# Fitting a minibinder to a glutaredoxin family protein

How does a small helical protein cover a greasy patch surrounded by polar groups? Our target, a glutaredoxin family protein from Candidatus Dojkabacteria bacterium, exposes I17, V21 and F22 among neighbours such as S14, R18, N25 and K77. A binder has to bury the former while leaving the latter with water or a suitable partner.

Target sequence: MNKKVRLYGADWCSDCIRAKVFLENHNIDFEYIDVDQDEKANQYVVEVNPNKNRTIPVIEIEGREDRLIEPTNAELKRFFEI

Starting binder, 63 residues: RKFKDIYEYIDYIDDYIKKNKKDGKHYVRTLRKFAKEVEETDDEDDREIAFKLAREILKIIKQ

Predicted complex (target, then binder):
């Protein structure tokens, strides 16, 4: 069963672009959610951050409780078991 | 244009930003930071990602 991957980010965010490129390079399908265009997504990102700041990118896999906030490529590799 | 290494590509992007008066210094900063990380890990996948990232950033800047 394919689980949906979500990437919460913004177009001005260089780390979000890096995460997007990582996912694309590894052929991981994902839904990109622009937090500047989606107020509910913006509030969600703030709520899930430990300090309640808007820290992006946030990466989740549907059905998993763990998430990544502003991950390095090494953290991404571990998260996706690459 | 062909680039011999990622630093040459980043320098090209930096010069393009300056020459065309674009707002993009944070892109260059991120690219340089990631390039240093790639040198440290010596990971072939990350090296390819660095070039792809530079290409995507250049596309955004040229829009």
């Amino acid at each position: 069963m394919n689980k949906k991957v979500r990437l919460y980010g913004a177009d001005w965010c260089s780390d979000c672009i890096r995460a997007k490129v990582f996912l694309e390079n590894h052929n991981i399908d994902f839904e990109y959610i622009d937090v500047d265009q989606d107020e509910k997504a913006n509030q969600y990102v703030v709520e899930v951050n430990p300090n309640k700041n808007r820290t992006i990118p946030v990466i989740e896999i549907e059905g998993r409780e763990d998430r990544l906030i502003e991950p390095t490529n090494a953290e991404l590799k571990r998260f996706f078991e690459i | 244009r062909k680039f011999k290494d990622i630093y040459e590509y980043i320098d090209y992007i930096d010069d393009y930003i300056k020459k065309n008066k674009k707002d993009g210094k944070h892109y260059v900063r991120t690219l340089r930071k990631f390039a240093k990380e790639v040198e440290e890990t010596d990971d072939e996948d990350d090296r390819e990602i660095a070039f792809k990232l530079a290409r995507e950033i250049l596309k955004i800047i040229k829009q």

All structures and effects here come from computation, not from experiment. Mutations always refer to the binder, and each variant is built on and compared with the incumbent, the best design so far.

## The face formed by helices 2 and 3

What does Y27H/D46T/I49Y do? On helix 2, Y27 rests against the target's S14 and I17. On helix 3, D46 forms a salt bridge with target K77, and I49 covers target V21, F22 and N25.

Prediction: harmful. No reliable bound arrangement emerges. Tyrosine may be too bulky at 49, but any of the mutations could be responsible.

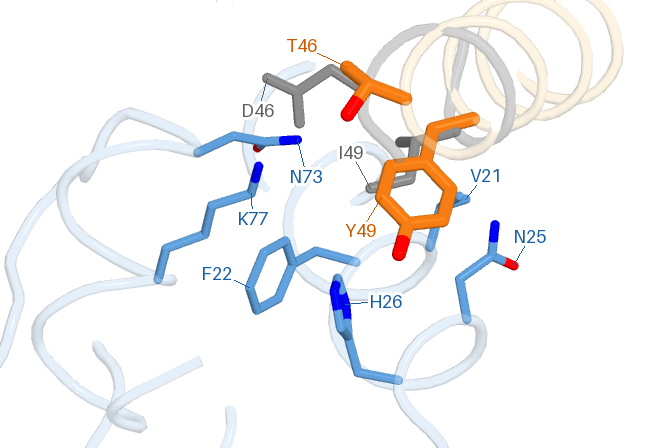
I49Y and D46T near target V21, F22, N25 and K77, with old side chains in gray, new ones in orange and target residues in blue. Each close-up shows one of several predicted models, with close polar atoms joined by dashes; a bond that most other predictions lack is treated as absent in the text.

How about D46S/L53M/I60F? Besides the D46 salt bridge, this alters L53, which lies on target I17 and R18, and I60, which also meets I17.

Prediction: harmless, and the incumbent stays. Serine hardly reaches target K77, but M53 contacts target S14 and R18, and F60 finds target D11 and W12. New contacts may offset lost ones.

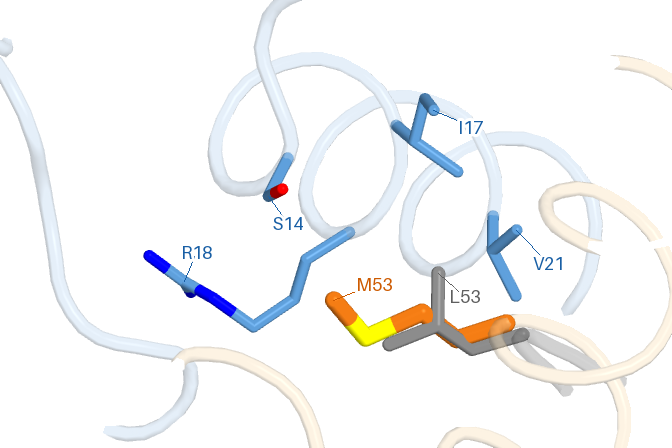
L53M beside target S14, I17, R18 and V21.

What comes of H26R/E56D? Binder H26 hydrogen-bonds to the backbone of target W12, while E56 grazes target I17 and V21.

Prediction: the pair is harmful. Arginine keeps the backbone bond, but D56 sits near target E24, where like charges may repel.

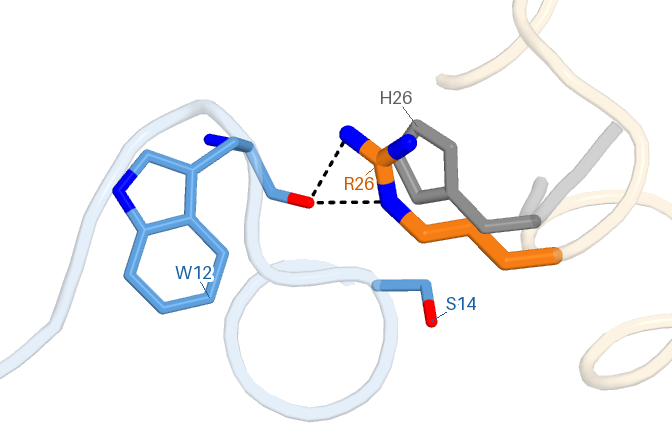
H26R with target W12 and S14.

And Y27H/F34W? Y27 leans on target S14 and I17, and F34 on target R18 and N73.

Prediction: a harmless exchange, not adopted. H27 hydrogen-bonds to target S14 and W34 to target D15, while binder H26 and T30 lose their hydrogen bonds. The trade appears even.

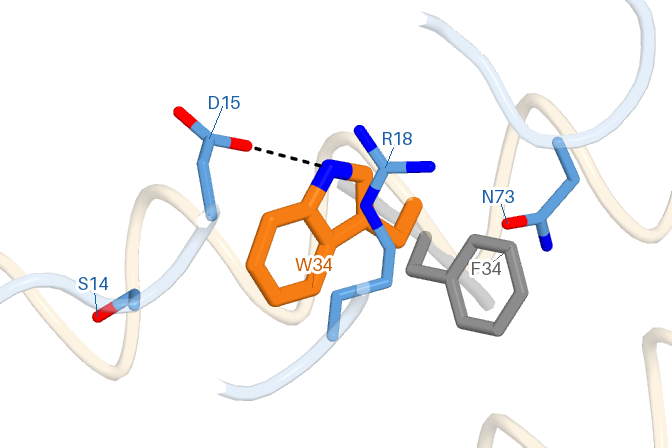
F34W among target S14, D15, R18 and N73.

What happens with H26S/D45K/D46Q? Binder H26 bonds to the target's W12 backbone, D45 touches the target's own H26, and D46 pairs with target K77.

Prediction: very harmful, with no dependable pose. Removing two acids and adding a lysine near target K77 plausibly hurts, though H26S could contribute.

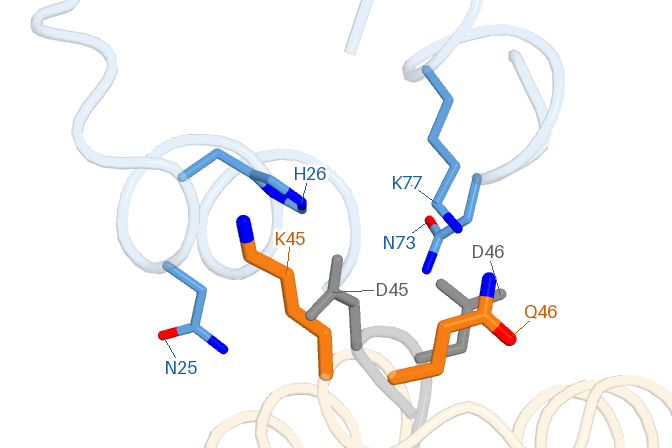
D46Q and D45K near target N25, H26, N73 and K77.

## Around the target's W12 and S14

What does T30D/I60V bring? T30 touches and hydrogen-bonds to target S14, and I60 lies against target I17.

Prediction: very helpful, and this becomes the incumbent. D30 keeps the S14 bond, while V60 only brushes the target. Binder Y27 gains packing on target W12, I57 on target I17, and D46 bonds to target N73. A carboxylate may be a better acceptor for the serine hydroxyl, although neither mutation is tested alone.

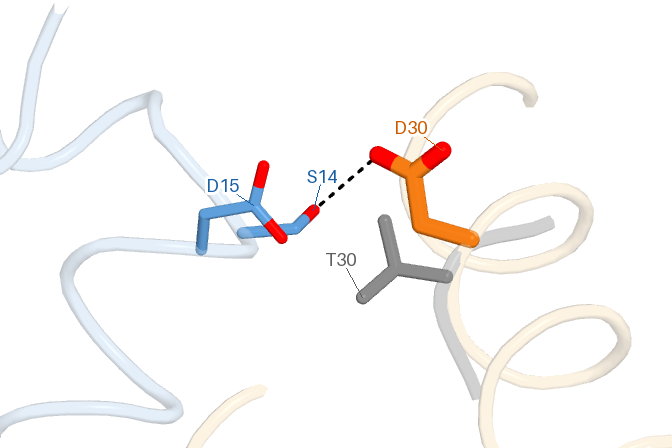
T30D next to target S14 and D15.

How does Y27I/E48Q fare? Y27 now rests on target W12, and E48 skims target N25.

Prediction: the result is very harmful. Q48 remains peripheral, but I27 scarcely reaches the tryptophan. The missing ring is the likelier cause.

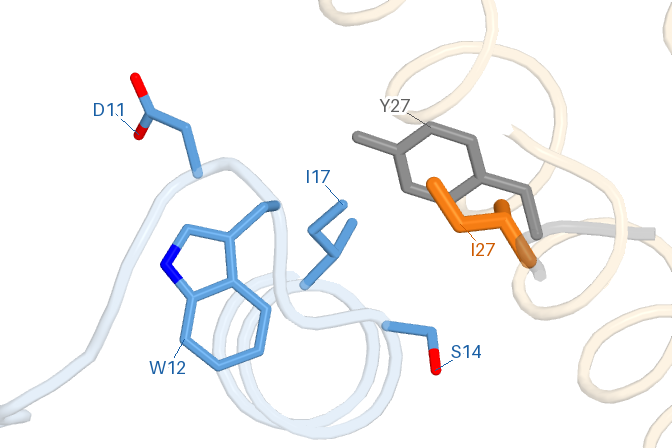
Y27I facing target D11, W12, S14 and I17.

What about Y27V/D46V? This replaces the same ring on target W12, along with the acid that engages target N73 and K77.

Prediction: very harmful too. The model finds no convincing complex. Valine offers neither a broad flat surface nor polar bonds, so both sites may suffer.

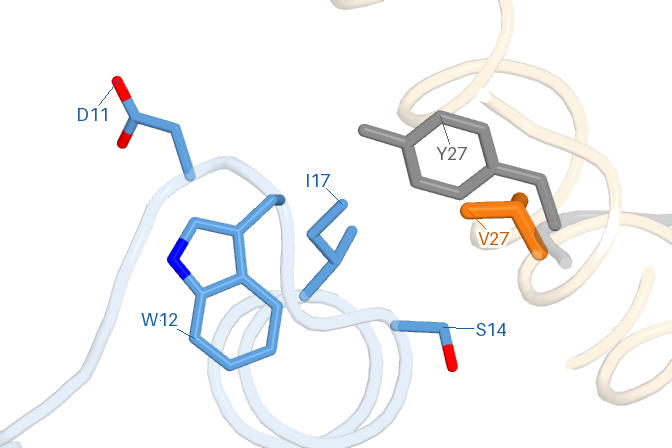
Y27V near target D11, W12, S14 and I17.

## Helix 3 and its neighbours along I17 and V21

What is the effect of D43E/K52H? D43, in a loop, forms a salt bridge with target K77. K52 lies on target V21 and hydrogen-bonds to target N25.

Prediction: harmful. Both replacements keep those interactions, but binder D46 loses its bond to target N73. The contacts explain little beyond that.

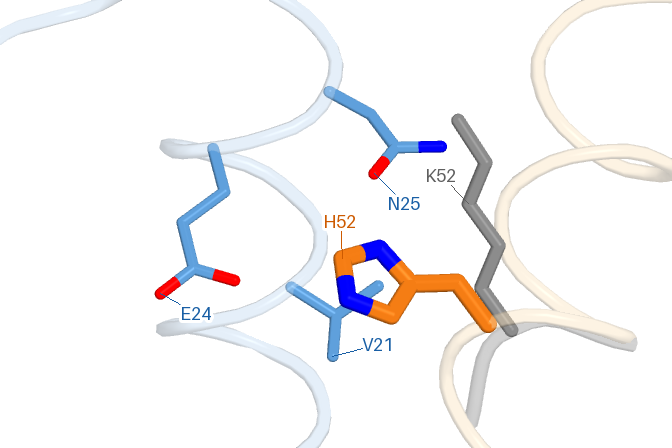
K52H beside target V21, E24 and N25.

Where does E56Y/I57V lead? E56 touches target V21, and I57 touches target I17.

Prediction: the combination proves harmful. Y56 packs on target I17 and hydrogen-bonds to target K20, but V57 has no lasting contact. Shortening 57 may cost more than tyrosine supplies.

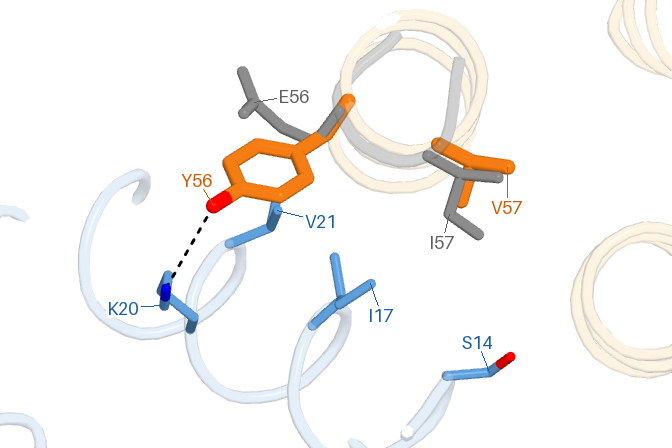
E56Y and I57V with target S14, I17, K20 and V21.

And L53M/E56L? L53 covers target I17 and R18, while E56 sits on target V21.

Prediction: helpful, giving a new incumbent. M53 meets target S14 and R18, and L56 covers I17. Better nonpolar packing may outweigh two losses: binder F34 leaves target N73, and D46 drops its salt bridge.

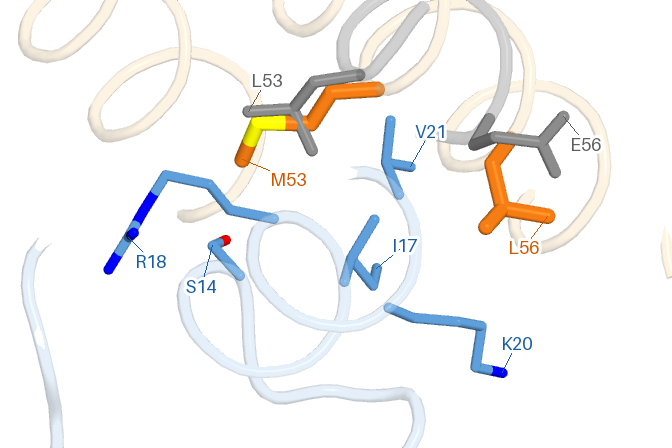
L53M and E56L against target S14, I17, R18, K20 and V21.

What does D30W/M53F do? D30 hydrogen-bonds to target S14, and M53 packs on that serine and target R18.

Prediction: very harmful. No trustworthy pose remains, perhaps because two rigid rings crowd the space around the serine.

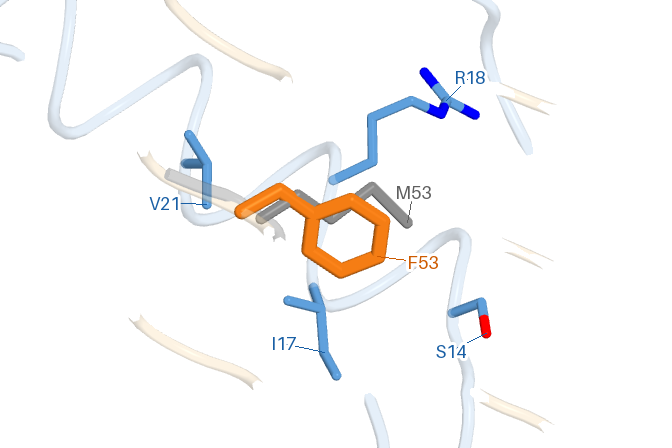
M53F near target S14, I17, R18 and V21.

How about K21R/E39D/V60I? Binder K21 and E39 make no lasting contact with the target, and V60 just grazes target D11.

Prediction: helpful, so all three are carried forward. R21 and D39 stay off the interface, while the restored I60 packs on target D11 and I17. Its extra reach is the most visible explanation, which suggests that T30D drove the earlier gain.

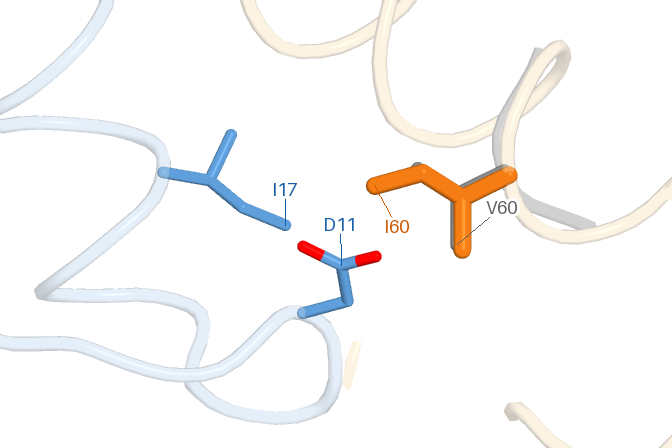
V60I beside target D11 and I17.

What follows from D43S/L56E? D43 pairs with target K77, and L56 rests on target I17.

Prediction: harmless, leaving the incumbent in place. S43 hardly touches K77, but binder D46 resumes that salt bridge, apparently covering the loss. E56 approaches target E24 with no evident net penalty.

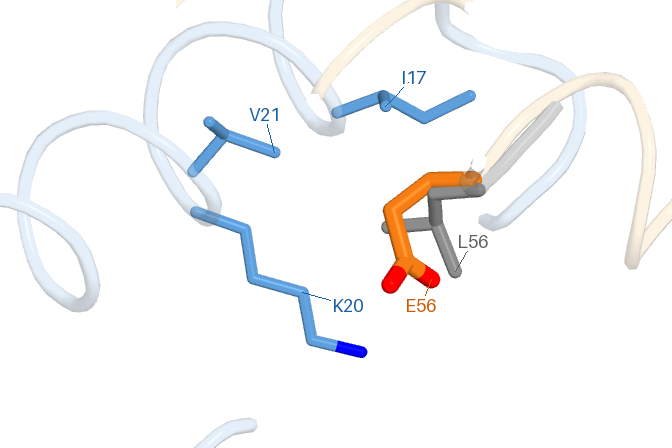
L56E with target I17, K20 and V21.

What about H26N/M53F? Binder H26 bonds to the target's W12 backbone, and M53 now spans target I17, R18 and V21.

Prediction: a very harmful pairing. N26 loses steady contact, F53 trades target V21 for S14, and binder Y27 stops packing on target W12 and I17. Either mutation could be unsettling helix 2.

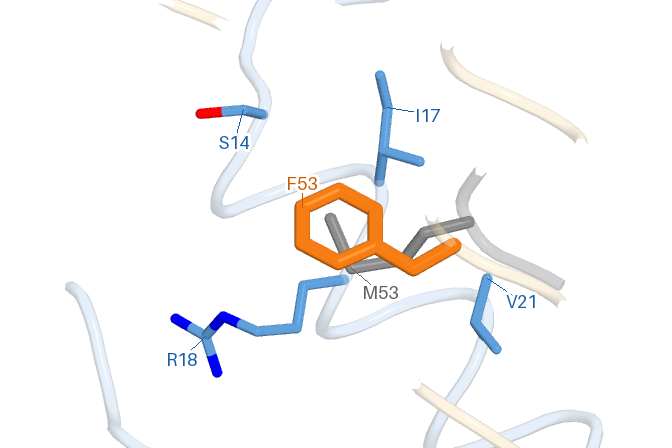
M53F among target S14, I17, R18 and V21.

How does M53H/L56G perform? Both original side chains cover target I17, and M53 also reaches target R18 and V21.

Prediction: very harmful. H53 bonds to the target's S14 backbone but leaves V21, while G56 and binder Y27 largely lose I17. Nonpolar cover thins, and glycine probably weakens the helix.

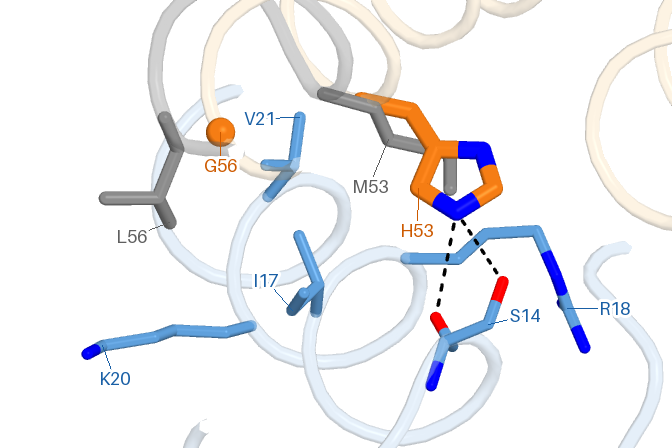
M53H and L56G near target S14, I17, R18, K20 and V21.

## The polar rim and the aromatic contacts

What does D45E/L56E change? D45 hydrogen-bonds to target N25 and H26, and L56 touches target I17.

Prediction: harmless, with no change of incumbent. The longer E45 gives up N25, keeps target H26 and reaches target K77, seemingly a fair swap. E56 again lies near target E24.

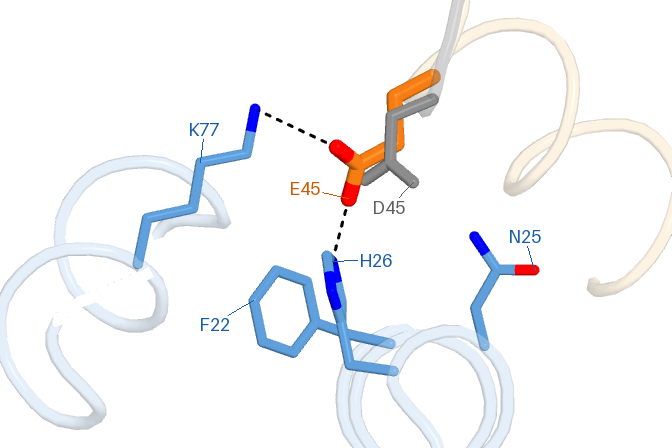
D45E with target F22, N25, H26 and K77.

And K36R/L56E? K36 has no stable contact with the target, while L56 lies on target I17.

Prediction: also harmless, and not kept. R36 stays clear of the target, making this the cleanest look at L56E. Despite nearby target E24, glutamate is tolerated, so leucine seems optional here.

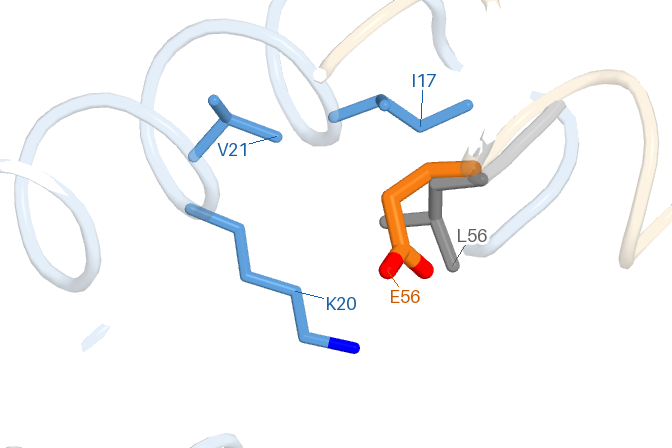
L56E beside target I17, K20 and V21.

What happens with Y27A/F34L/M53I? Y27 bonds to the target's D11 backbone and packs on its W12 and I17. F34 lies on target R18, and M53 spans target I17, R18 and V21.

Prediction: very harmful, with no credible bound structure. Two rings disappear and a branched side chain replaces a flexible one, so the blame cannot be divided.

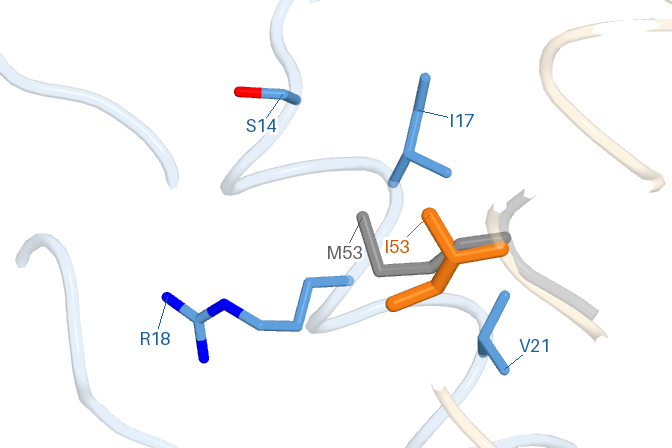
M53I near target S14, I17, R18 and V21.

## What this target asks of a binder

The best design overall carries K21R/T30D/E39D/L53M/E56L, with position 60 back at isoleucine. It is predicted to be far better than the start, and its interface is modelled with confidence.

Final binder: RKFKDIYEYIDYIDDYIKKNRKDGKHYVRDLRKFAKEVDETDDEDDREIAFKMARLILKIIKQ

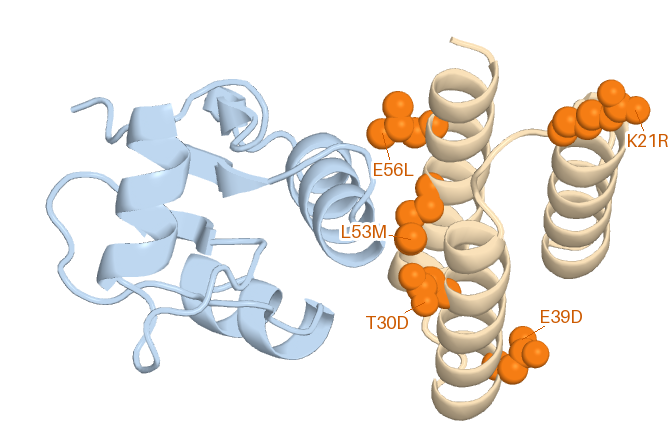
The final complex, with the target in pale blue, the binder in pale orange and side chains that differ from the start as orange spheres.

The predictions favor nonpolar cover along the target's I17 and V21, supplied by binder I49, M53, I57 and I60. Methionine or leucine suits 53, whereas every variant with a ring there does much worse. Position 56 accepts leucine or glutamate.

On helix 2, they favor histidine at 26 for the target's W12 backbone, a ring such as tyrosine at 27, aspartate at 30 for target S14, and an aromatic at 34 against target R18. At the rim, they favor acids at 43, 45 and 46 facing target N25, H26, N73 and K77, though serine is tolerated at 43 or 46. Binder K52 adds a hydrogen bond to target N25.

Because the mutations come in groups, the warnings are inferences. The predictions argue against aliphatic residues at 27, bulk at 30 or 49, glycine at 56, and turning the acidic rim positive.